Student: What is the target, and where does the binder sit on it?

Tutor: It is a Bacillota protein with a ribosomal protein eL8/eL30/eS12/Gadd45 domain. The binder, a nanobody, lies across two helical stretches and the neighboring strand and loops. All the structures and outcomes we discuss are computed predictions, not measurements.

Student: The target sequence is: MSLESLRTARKTVGAKQTLKAMKRNEVSAIYLAKDSDEAVVRPLADCAAQADIVVDSTYTMEELGEACRIKVKAAAVGLLK

The starting nanobody, our first parent sequence, is: QVQLQESGGGLVQPGGSLRLSCAASGFNFSDSLMYWVRQAPEKGLEWVSTIFDEEAWAYYKDSVKGRFTVSRDNAKNTLYLQMNSLKPEDAAQYYCATGEEGGPPNAYRGQGTQVTVSS

Modelled complex:
């Protein structure tokens, strides 16, 4: 999955919002920042594995934040169905 | 002004149980992801559990699944870790932790509470 996909996609930004949407079965794929702490991203990785949600771990928190056009880093981004 | 205070550690025999508490103040506890991490001698911080809300959206390191239960009481701003079937490898200083959105996930943690497992 590319960062370009994040520019136009309906999405959640941040680990909390993304996990919340995953639990509601609203997410088709997620990005997990490769430089985020396991404590932050592991719940999302586990949830994605159980739900067969595609996970991309290619990008840093800074790259994800910039792609989502926010002024902060993002540990995770969820693509909404 | 974030304050986290762990308590409930102690000495227990293998197979025993302990319940840790973490009193929180100075931030919006109910909107925060909360973590338990631990540190054994000669090791770095190890993630144990993450909890999202009171409804037990809880996640665990594989080695503690089925033995540990994380919970929270948002009305009391308190995080809990129920530890059952304790093993010698669970002995560590246990910390509760939180972070700001977009910042380091364990930017804030308390002083910790010691869990010792021995015969």
């Amino acid at each position: 999955m590319s960062l370009e996909s994040l520019r136009t996609a309906r999405k959640t930004v941040g680990a909390k919002q993304t996990l919340k949407a995953m639990k509601r079965n609203e997410v088709s794929a997620i990005y997990l920042a490769k430089d985020s702490d396991e404590a932050v991203v592991r719940p999302l990785a586990d949830c994605a594995a159980q739900a067969d949600i595609v996970v991309d771990s290619t990008y840093t928190m800074e790259e994800l934040g910039e792609a989502c056009r926010i002024k902060v880093k993002a540990a995770a981004v969820g693509l909404l169905k | 002004q974030v304050q986290l205070q762990e308590s409930g550690g102690g000495l227990v025999q293998p197979g025993g149980s302990l319940r840790l508490s973490c009193a929180a103040s100075g931030f919006n506890f109910s909107d925060s992801l909360m973590y338990w991490v631990r540190q054994a001698p000669e090791k770095g911080l190890e993630w144990v559990s993450t909890i999202f809300d009171e409804e037990a959206w809880a996640y665990y390191k594989d080695s503690v699944k089925g033995r540990f239960t994380v919970s929270r009481d948002n009305a009391k701003n308190t995080l809990y870790l129920q530890m059952n079937s304790l093993k010698p490898e669970d002995a560590a200083q246990y910390y509760c932790a939180t972070g700001e959105e977009g910042g380091p996930p364990n930017a804030y943690r308390g002083q910790g509470t010691q869990v010792t497992v021995s015969s």

I number each chain sequentially, without an antibody scheme. If the nanobody carries Thr50Trp, is binding expected to suffer?

Tutor: Yes, predicted binding suffers. Thr50, in CDR2, hydrogen-bonds to the backbone of target Ala39 and rests against Pro43. The variant has no reliable pose, but tryptophan removes the hydroxyl and is probably too bulky here.

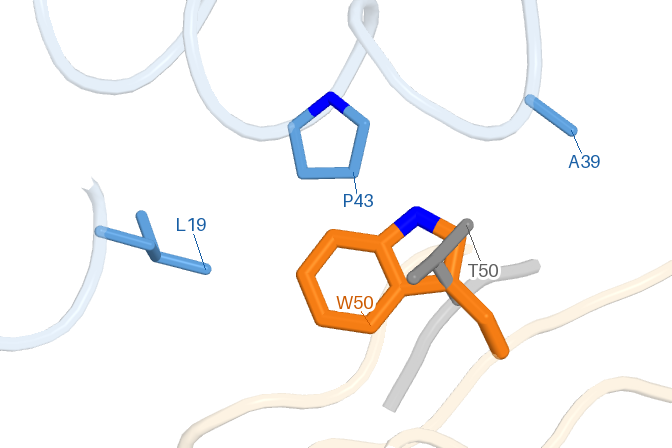
Thr50Trp is shown with the old side chain in gray, the new one in orange, and target Leu19, Ala39 and Pro43 in blue. In every panel, a dashed line is a polar contact in that particular model; the text follows the consensus of the predictions, so the two can differ.

Student: How does the Tyr35Arg variant bind compared with the parent sequence?

Tutor: It is predicted to bind more weakly. Tyr35, in CDR1, lies against target Ala39. The arginine variant cannot be placed with confidence; a flexible, charged side chain may be a poor cover for that small nonpolar residue.

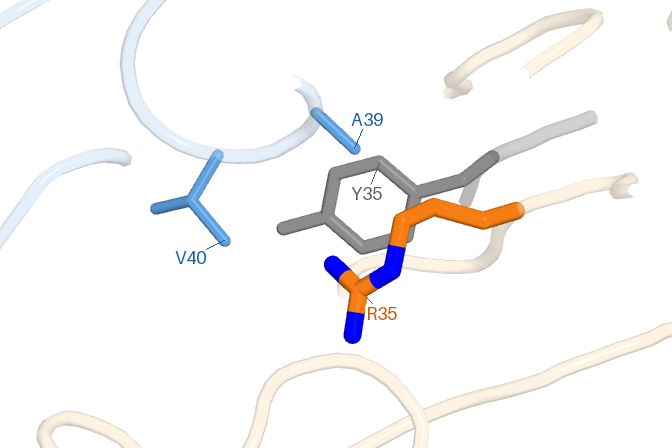
Tyr35Arg is shown beside target Ala39 and Val40.

Student: Are Tyr59Leu and Pro105Gly together likely to harm binding?

Tutor: No, they are predicted to be about neutral, and neither is kept. In CDR2, Tyr59 touches target Leu19, Lys23 and Pro43 and hydrogen-bonds to Lys23, whereas leucine reaches only Pro43. In CDR3, glycine gives up proline's contacts with target Asp37 and Val40. The pose shifts, and the contacts don't explain why these losses cost so little.

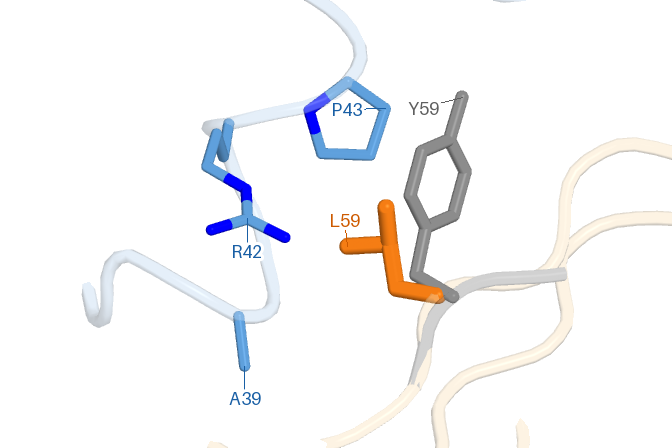
Tyr59Leu is shown near target Ala39, Arg42 and Pro43, with the old binder laid onto the new pose.

Student: Which way does affinity move with Asn106Ala?

Tutor: Computed affinity stays about where it is. Neither side chain at this CDR3 position makes a lasting target contact, and the parent sequence stands.

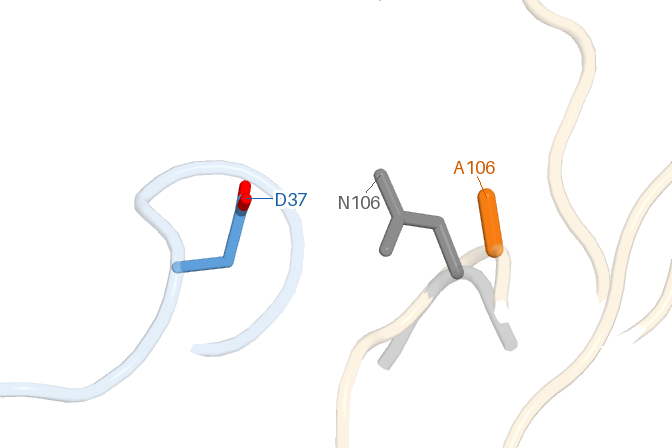
Asn106Ala is shown near target Asp37.

Student: With Phe52Tyr and Gly102Phe, would binding suffer?

Tutor: No, predicted binding improves, and this becomes the parent sequence. In CDR2, Tyr52 keeps phenylalanine's contacts with target Lys16 and Leu19, adds Ala15 and Pro43, and hydrogen-bonds to the Val40 backbone. In CDR3, Gly102 only grazes target Lys73, while Phe102 covers Val13, Gly14, Val72 and Ala74, a nonpolar patch suited to a ring.

The pose shifts too. Binder Leu33 moves from target Lys16 to Val40. Binder Tyr35 and Glu101 gain hydrogen bonds to target Asp37 and the Lys16 backbone, respectively, while binder Asp31 and Tyr59 lose theirs to Lys16 and Lys23. Neither substitution can take sole credit.

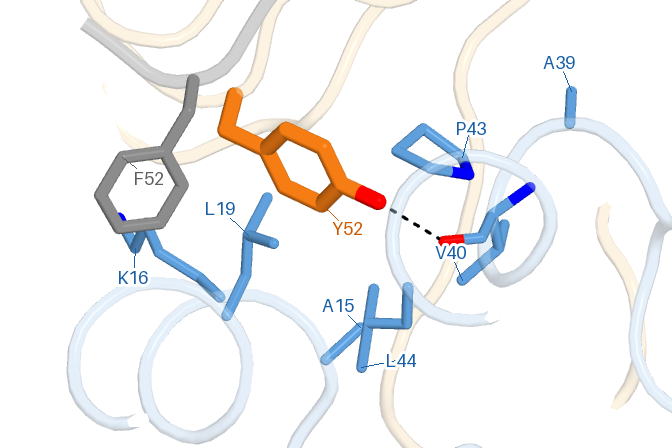
Phe52Tyr is shown among target residues including Ala15, Lys16, Leu19, Val40 and Pro43.

Student: How does Phe102Glu compare with this parent sequence?

Tutor: Its modelled binding is weaker, so Phe102 stays. Glutamate only brushes target Val13, Val72 and Lys73. A carboxylate probably cannot replace the ring's nonpolar packing, even with a lysine nearby.

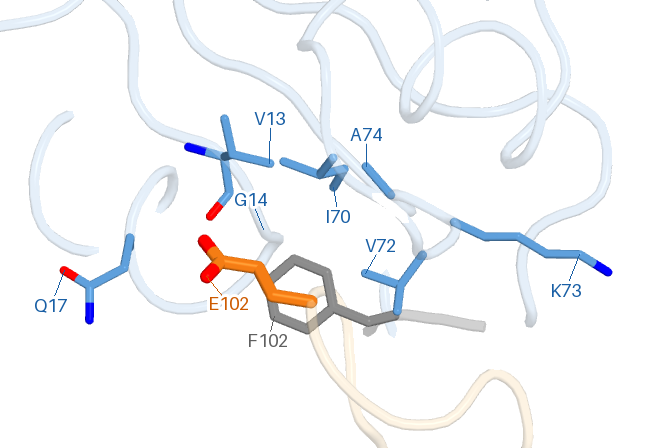
Phe102Glu is shown with target residues including Val13, Gly14, Val72, Lys73 and Ala74.

Student: Is Trp57Tyr with Asn106Arg likely to be harmful?

Tutor: No, the prediction is roughly neutral, and the pair is left behind. Trp57, in CDR2, spans target Leu19, Lys20 and Lys23; the smaller tyrosine meets only Lys20. Arg106, like asparagine, finds no steady partner. Tryptophan's full reach may be dispensable.

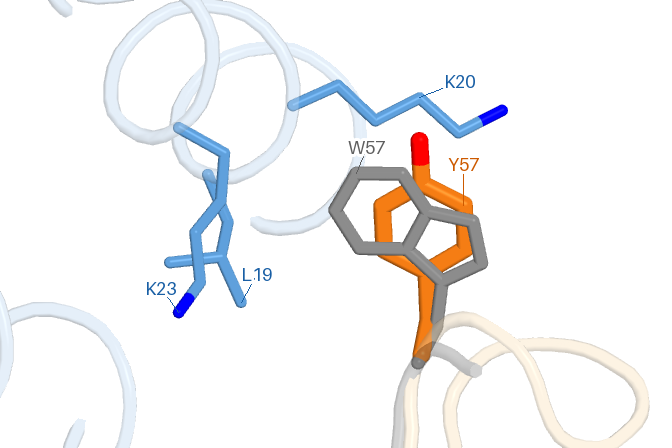
Trp57Tyr is shown beside target Leu19, Lys20 and Lys23.

Student: In which direction does Pro104Trp move affinity?

Tutor: Downward, in the prediction, so Pro104 stays. Neither residue at this CDR3 position holds onto the target. Elsewhere, binder Tyr35 replaces Leu33 against target Val40, binder Tyr59 regains its bond to Lys23, and binder Tyr52 leaves Ala15. The effect looks indirect, perhaps because proline helps shape the loop.

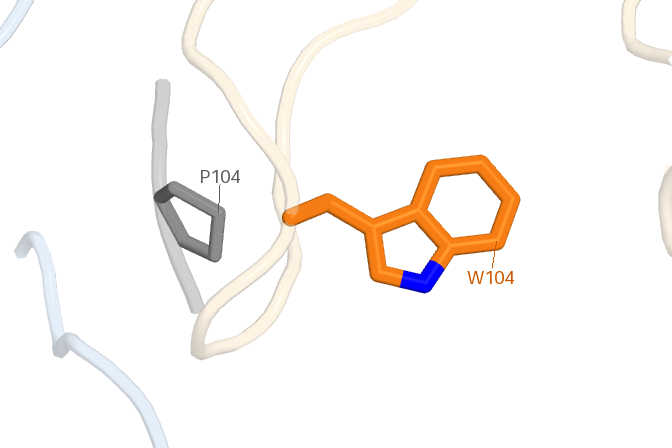
Pro104Trp is shown with the old binder laid onto the new pose and no target residue close enough to draw.

Student: Would binding suffer with Leu33Val?

Tutor: No, predicted binding improves greatly, and Val33 joins the parent sequence. In CDR1, leucine leans on target Val40, whereas the shorter valine just grazes Lys16. As the pose shifts, binder Asp31 recovers its backbone hydrogen bond to target Lys16, and binder Trp47 and Glu54 gain contacts with Glu38 and Lys20, respectively. Binder Tyr35 loses its bond to Asp37, and Tyr52 loses its Ala15 contact and its bond to Val40. The smaller side chain may let the whole nanobody settle better.

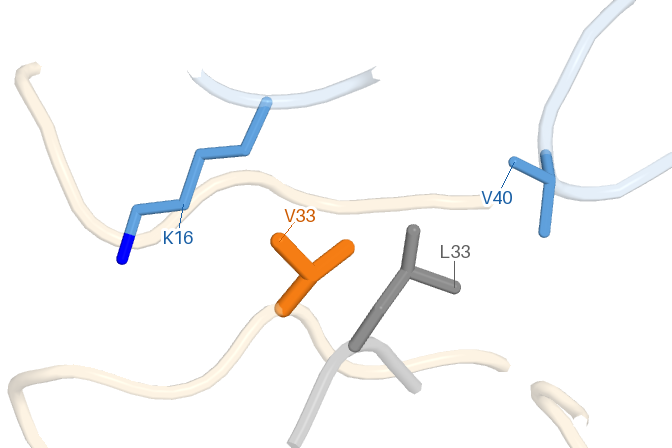
Leu33Val is shown with target Lys16 and Val40.

Student: Describe how the Tyr52Leu variant binds relative to the parent sequence.

Tutor: Far more weakly, by prediction. Tyr52 lies against target Lys16, Leu19 and Pro43, and with leucine no dependable pose emerges. Being nonpolar seems insufficient here; spanning both helices probably takes a broad ring.

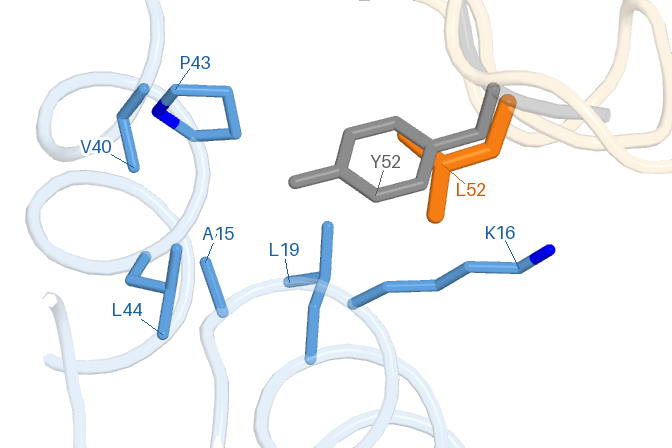
Tyr52Leu is shown among target residues including Lys16, Leu19 and Pro43.

Student: Is Thr50Leu likely to be harmful?

Tutor: Yes, it is predicted to be very harmful. Leucine cannot supply threonine's side-chain hydrogen bond to the backbone of target Ala39, and it needs more room beside Pro43. The pose is uncertain, as with tryptophan, and either lost bonding or crowding could explain both results.

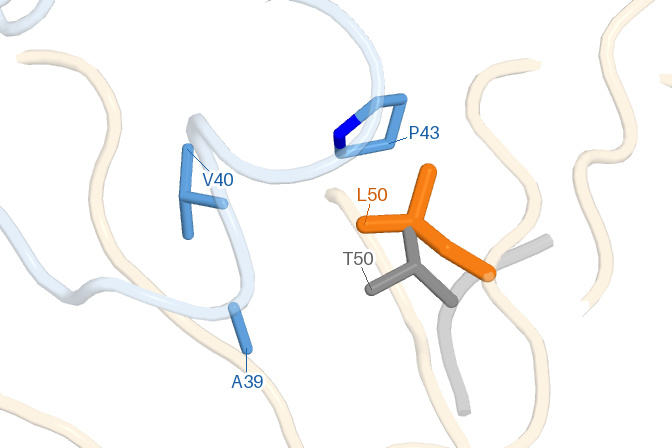
Thr50Leu is shown beside target Ala39, Val40 and Pro43.

Student: Where does affinity go with Asn106Phe?

Tutor: Computed affinity goes up, and Phe106 is carried forward. Asparagine has no stable contact, but phenylalanine settles against target Asp37 and Ala39. Its flat ring apparently supplies packing that neither alanine nor arginine provides in the earlier variants.

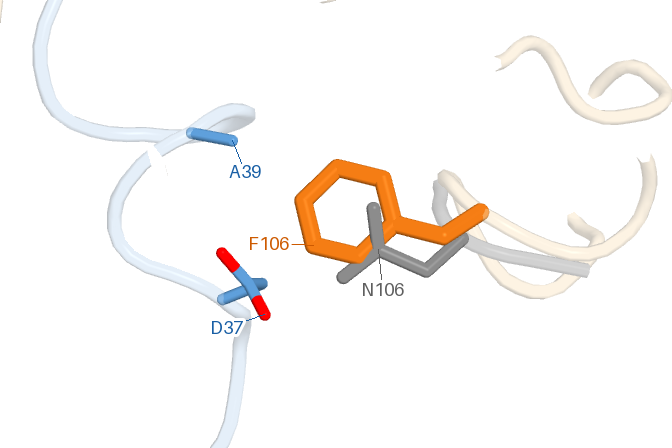
Asn106Phe is shown beside target Asp37 and Ala39.

Student: If Tyr52Phe and Glu100Gly are made together, does binding suffer?

Tutor: Yes, modelled binding suffers, and neither is kept. Phe52 retains target Leu19 and Pro43 but loses Lys16, and binder Phe102 loses target Gly14. Position 100, in CDR3, has no steady contact either way. The missing hydroxyl, a looser loop, or both could be responsible.

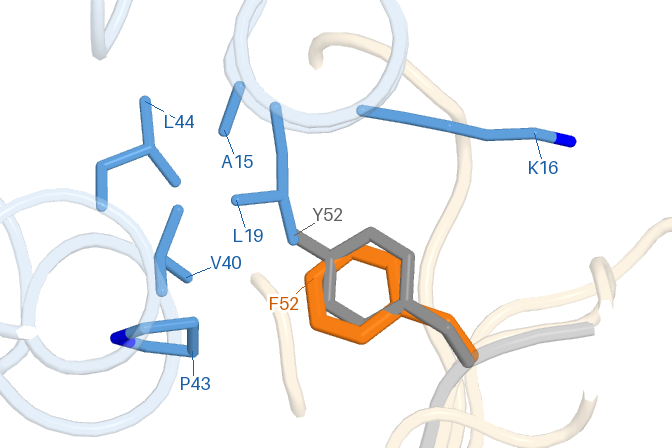
Tyr52Phe is shown among target residues including Lys16, Leu19 and Pro43.

Student: How does the Tyr59Pro variant compare with the parent sequence?

Tutor: It is expected to bind far more weakly. In this parent sequence, Tyr59 touches target Leu19 and Pro43 and hydrogen-bonds to Lys23; proline keeps only Pro43. Target Lys20 also loses its salt bridge with binder Glu54 and its contact with Trp57. Leucine, in the earlier neutral pair, likewise keeps only Pro43, so proline may do additional harm by distorting the backbone.

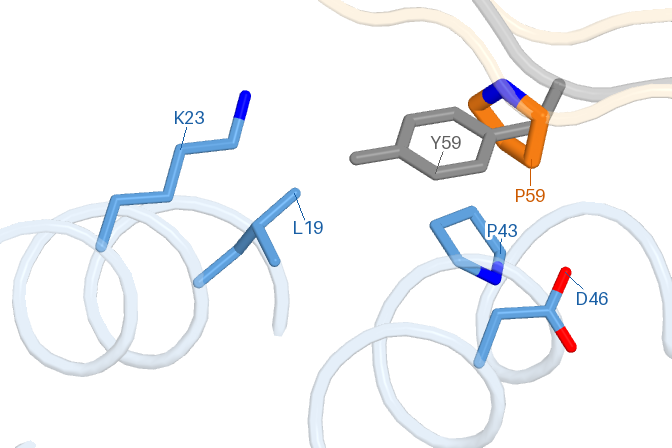
Tyr59Pro is shown with target Leu19, Lys23, Pro43 and Asp46.

Student: Is Val33Tyr likely to hurt binding?

Tutor: Yes, the predicted harm is large. Both side chains touch target Lys16, but with Tyr33 present, binder Tyr52 loses its own contact with that lysine. Crowding is plausible, and fits valine's advantage over leucine.

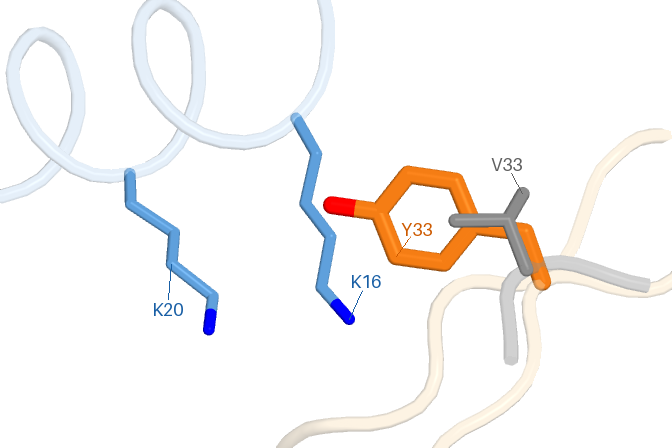
Val33Tyr is shown beside target Lys16 and Lys20.

Student: Which way does affinity move with Tyr59Gln and Phe106Asn?

Tutor: Sharply downward, in the prediction. The pair removes one ring from target Leu19 and Pro43 and another from Asp37 and Ala39. No trustworthy pose results, so lost packing is only an inference, and the blame cannot be divided.

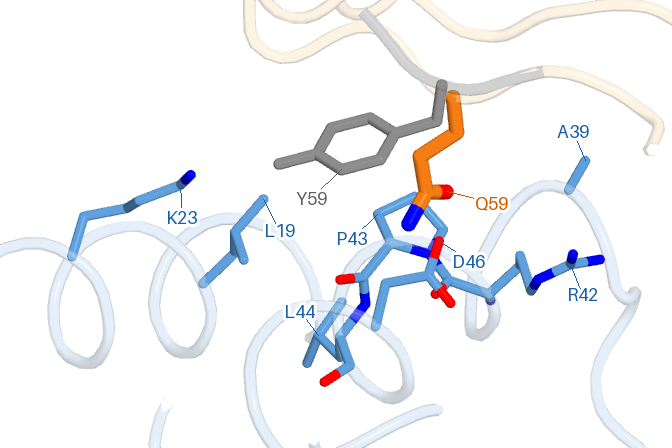
Tyr59Gln is shown near target residues including Leu19, Lys23 and Pro43, with the variant laid onto the earlier design's pose.

Student: Which design ranks best overall?

Tutor: The one carrying Leu33Val, Phe52Tyr, Gly102Phe and Asn106Phe. It is predicted to bind far better than the start, with a confidently modelled interface. Its sequence is: QVQLQESGGGLVQPGGSLRLSCAASGFNFSDSVMYWVRQAPEKGLEWVSTIYDEEAWAYYKDSVKGRFTVSRDNAKNTLYLQMNSLKPEDAAQYYCATGEEFGPPFAYRGQGTQVTVSS

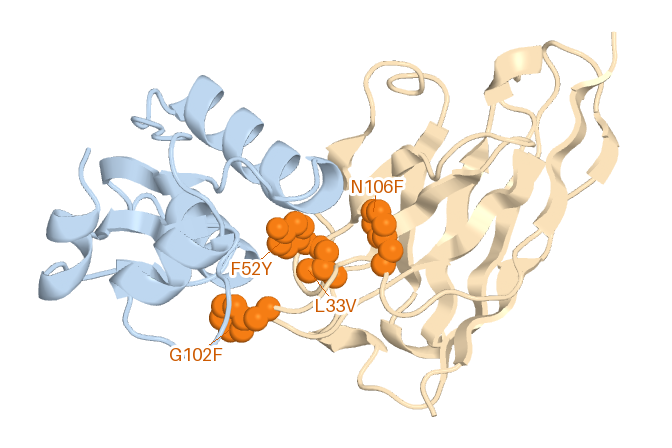
The whole final complex is shown with the target in pale blue, the binder in pale orange, and side chains that differ from the start as orange spheres.

Student: So what does this target want from a binder?

Tutor: The predictions favor aromatic rings spread across the site: binder Tyr52 and Tyr59 over target Leu19 and Pro43, Phe102 on the patch of Val13, Gly14 and Val72, and Tyr35 and Phe106 around Ala39. Among these rings they favor small binder residues, with valine at 33 and a hydrogen-bonding threonine at 50.

Complementary charges complete the modelled interface, though no variant tests them directly. Binder Asp53 pairs with target Lys16 and Lys20, Glu54 with Lys20, Lys61 with Glu38, and Asp62 with Arg42.

The predictions argue against bulk at binder positions 33 and 50, arginine at 35, leucine at 52, proline at 59, glutamate at 102 and tryptophan at 104.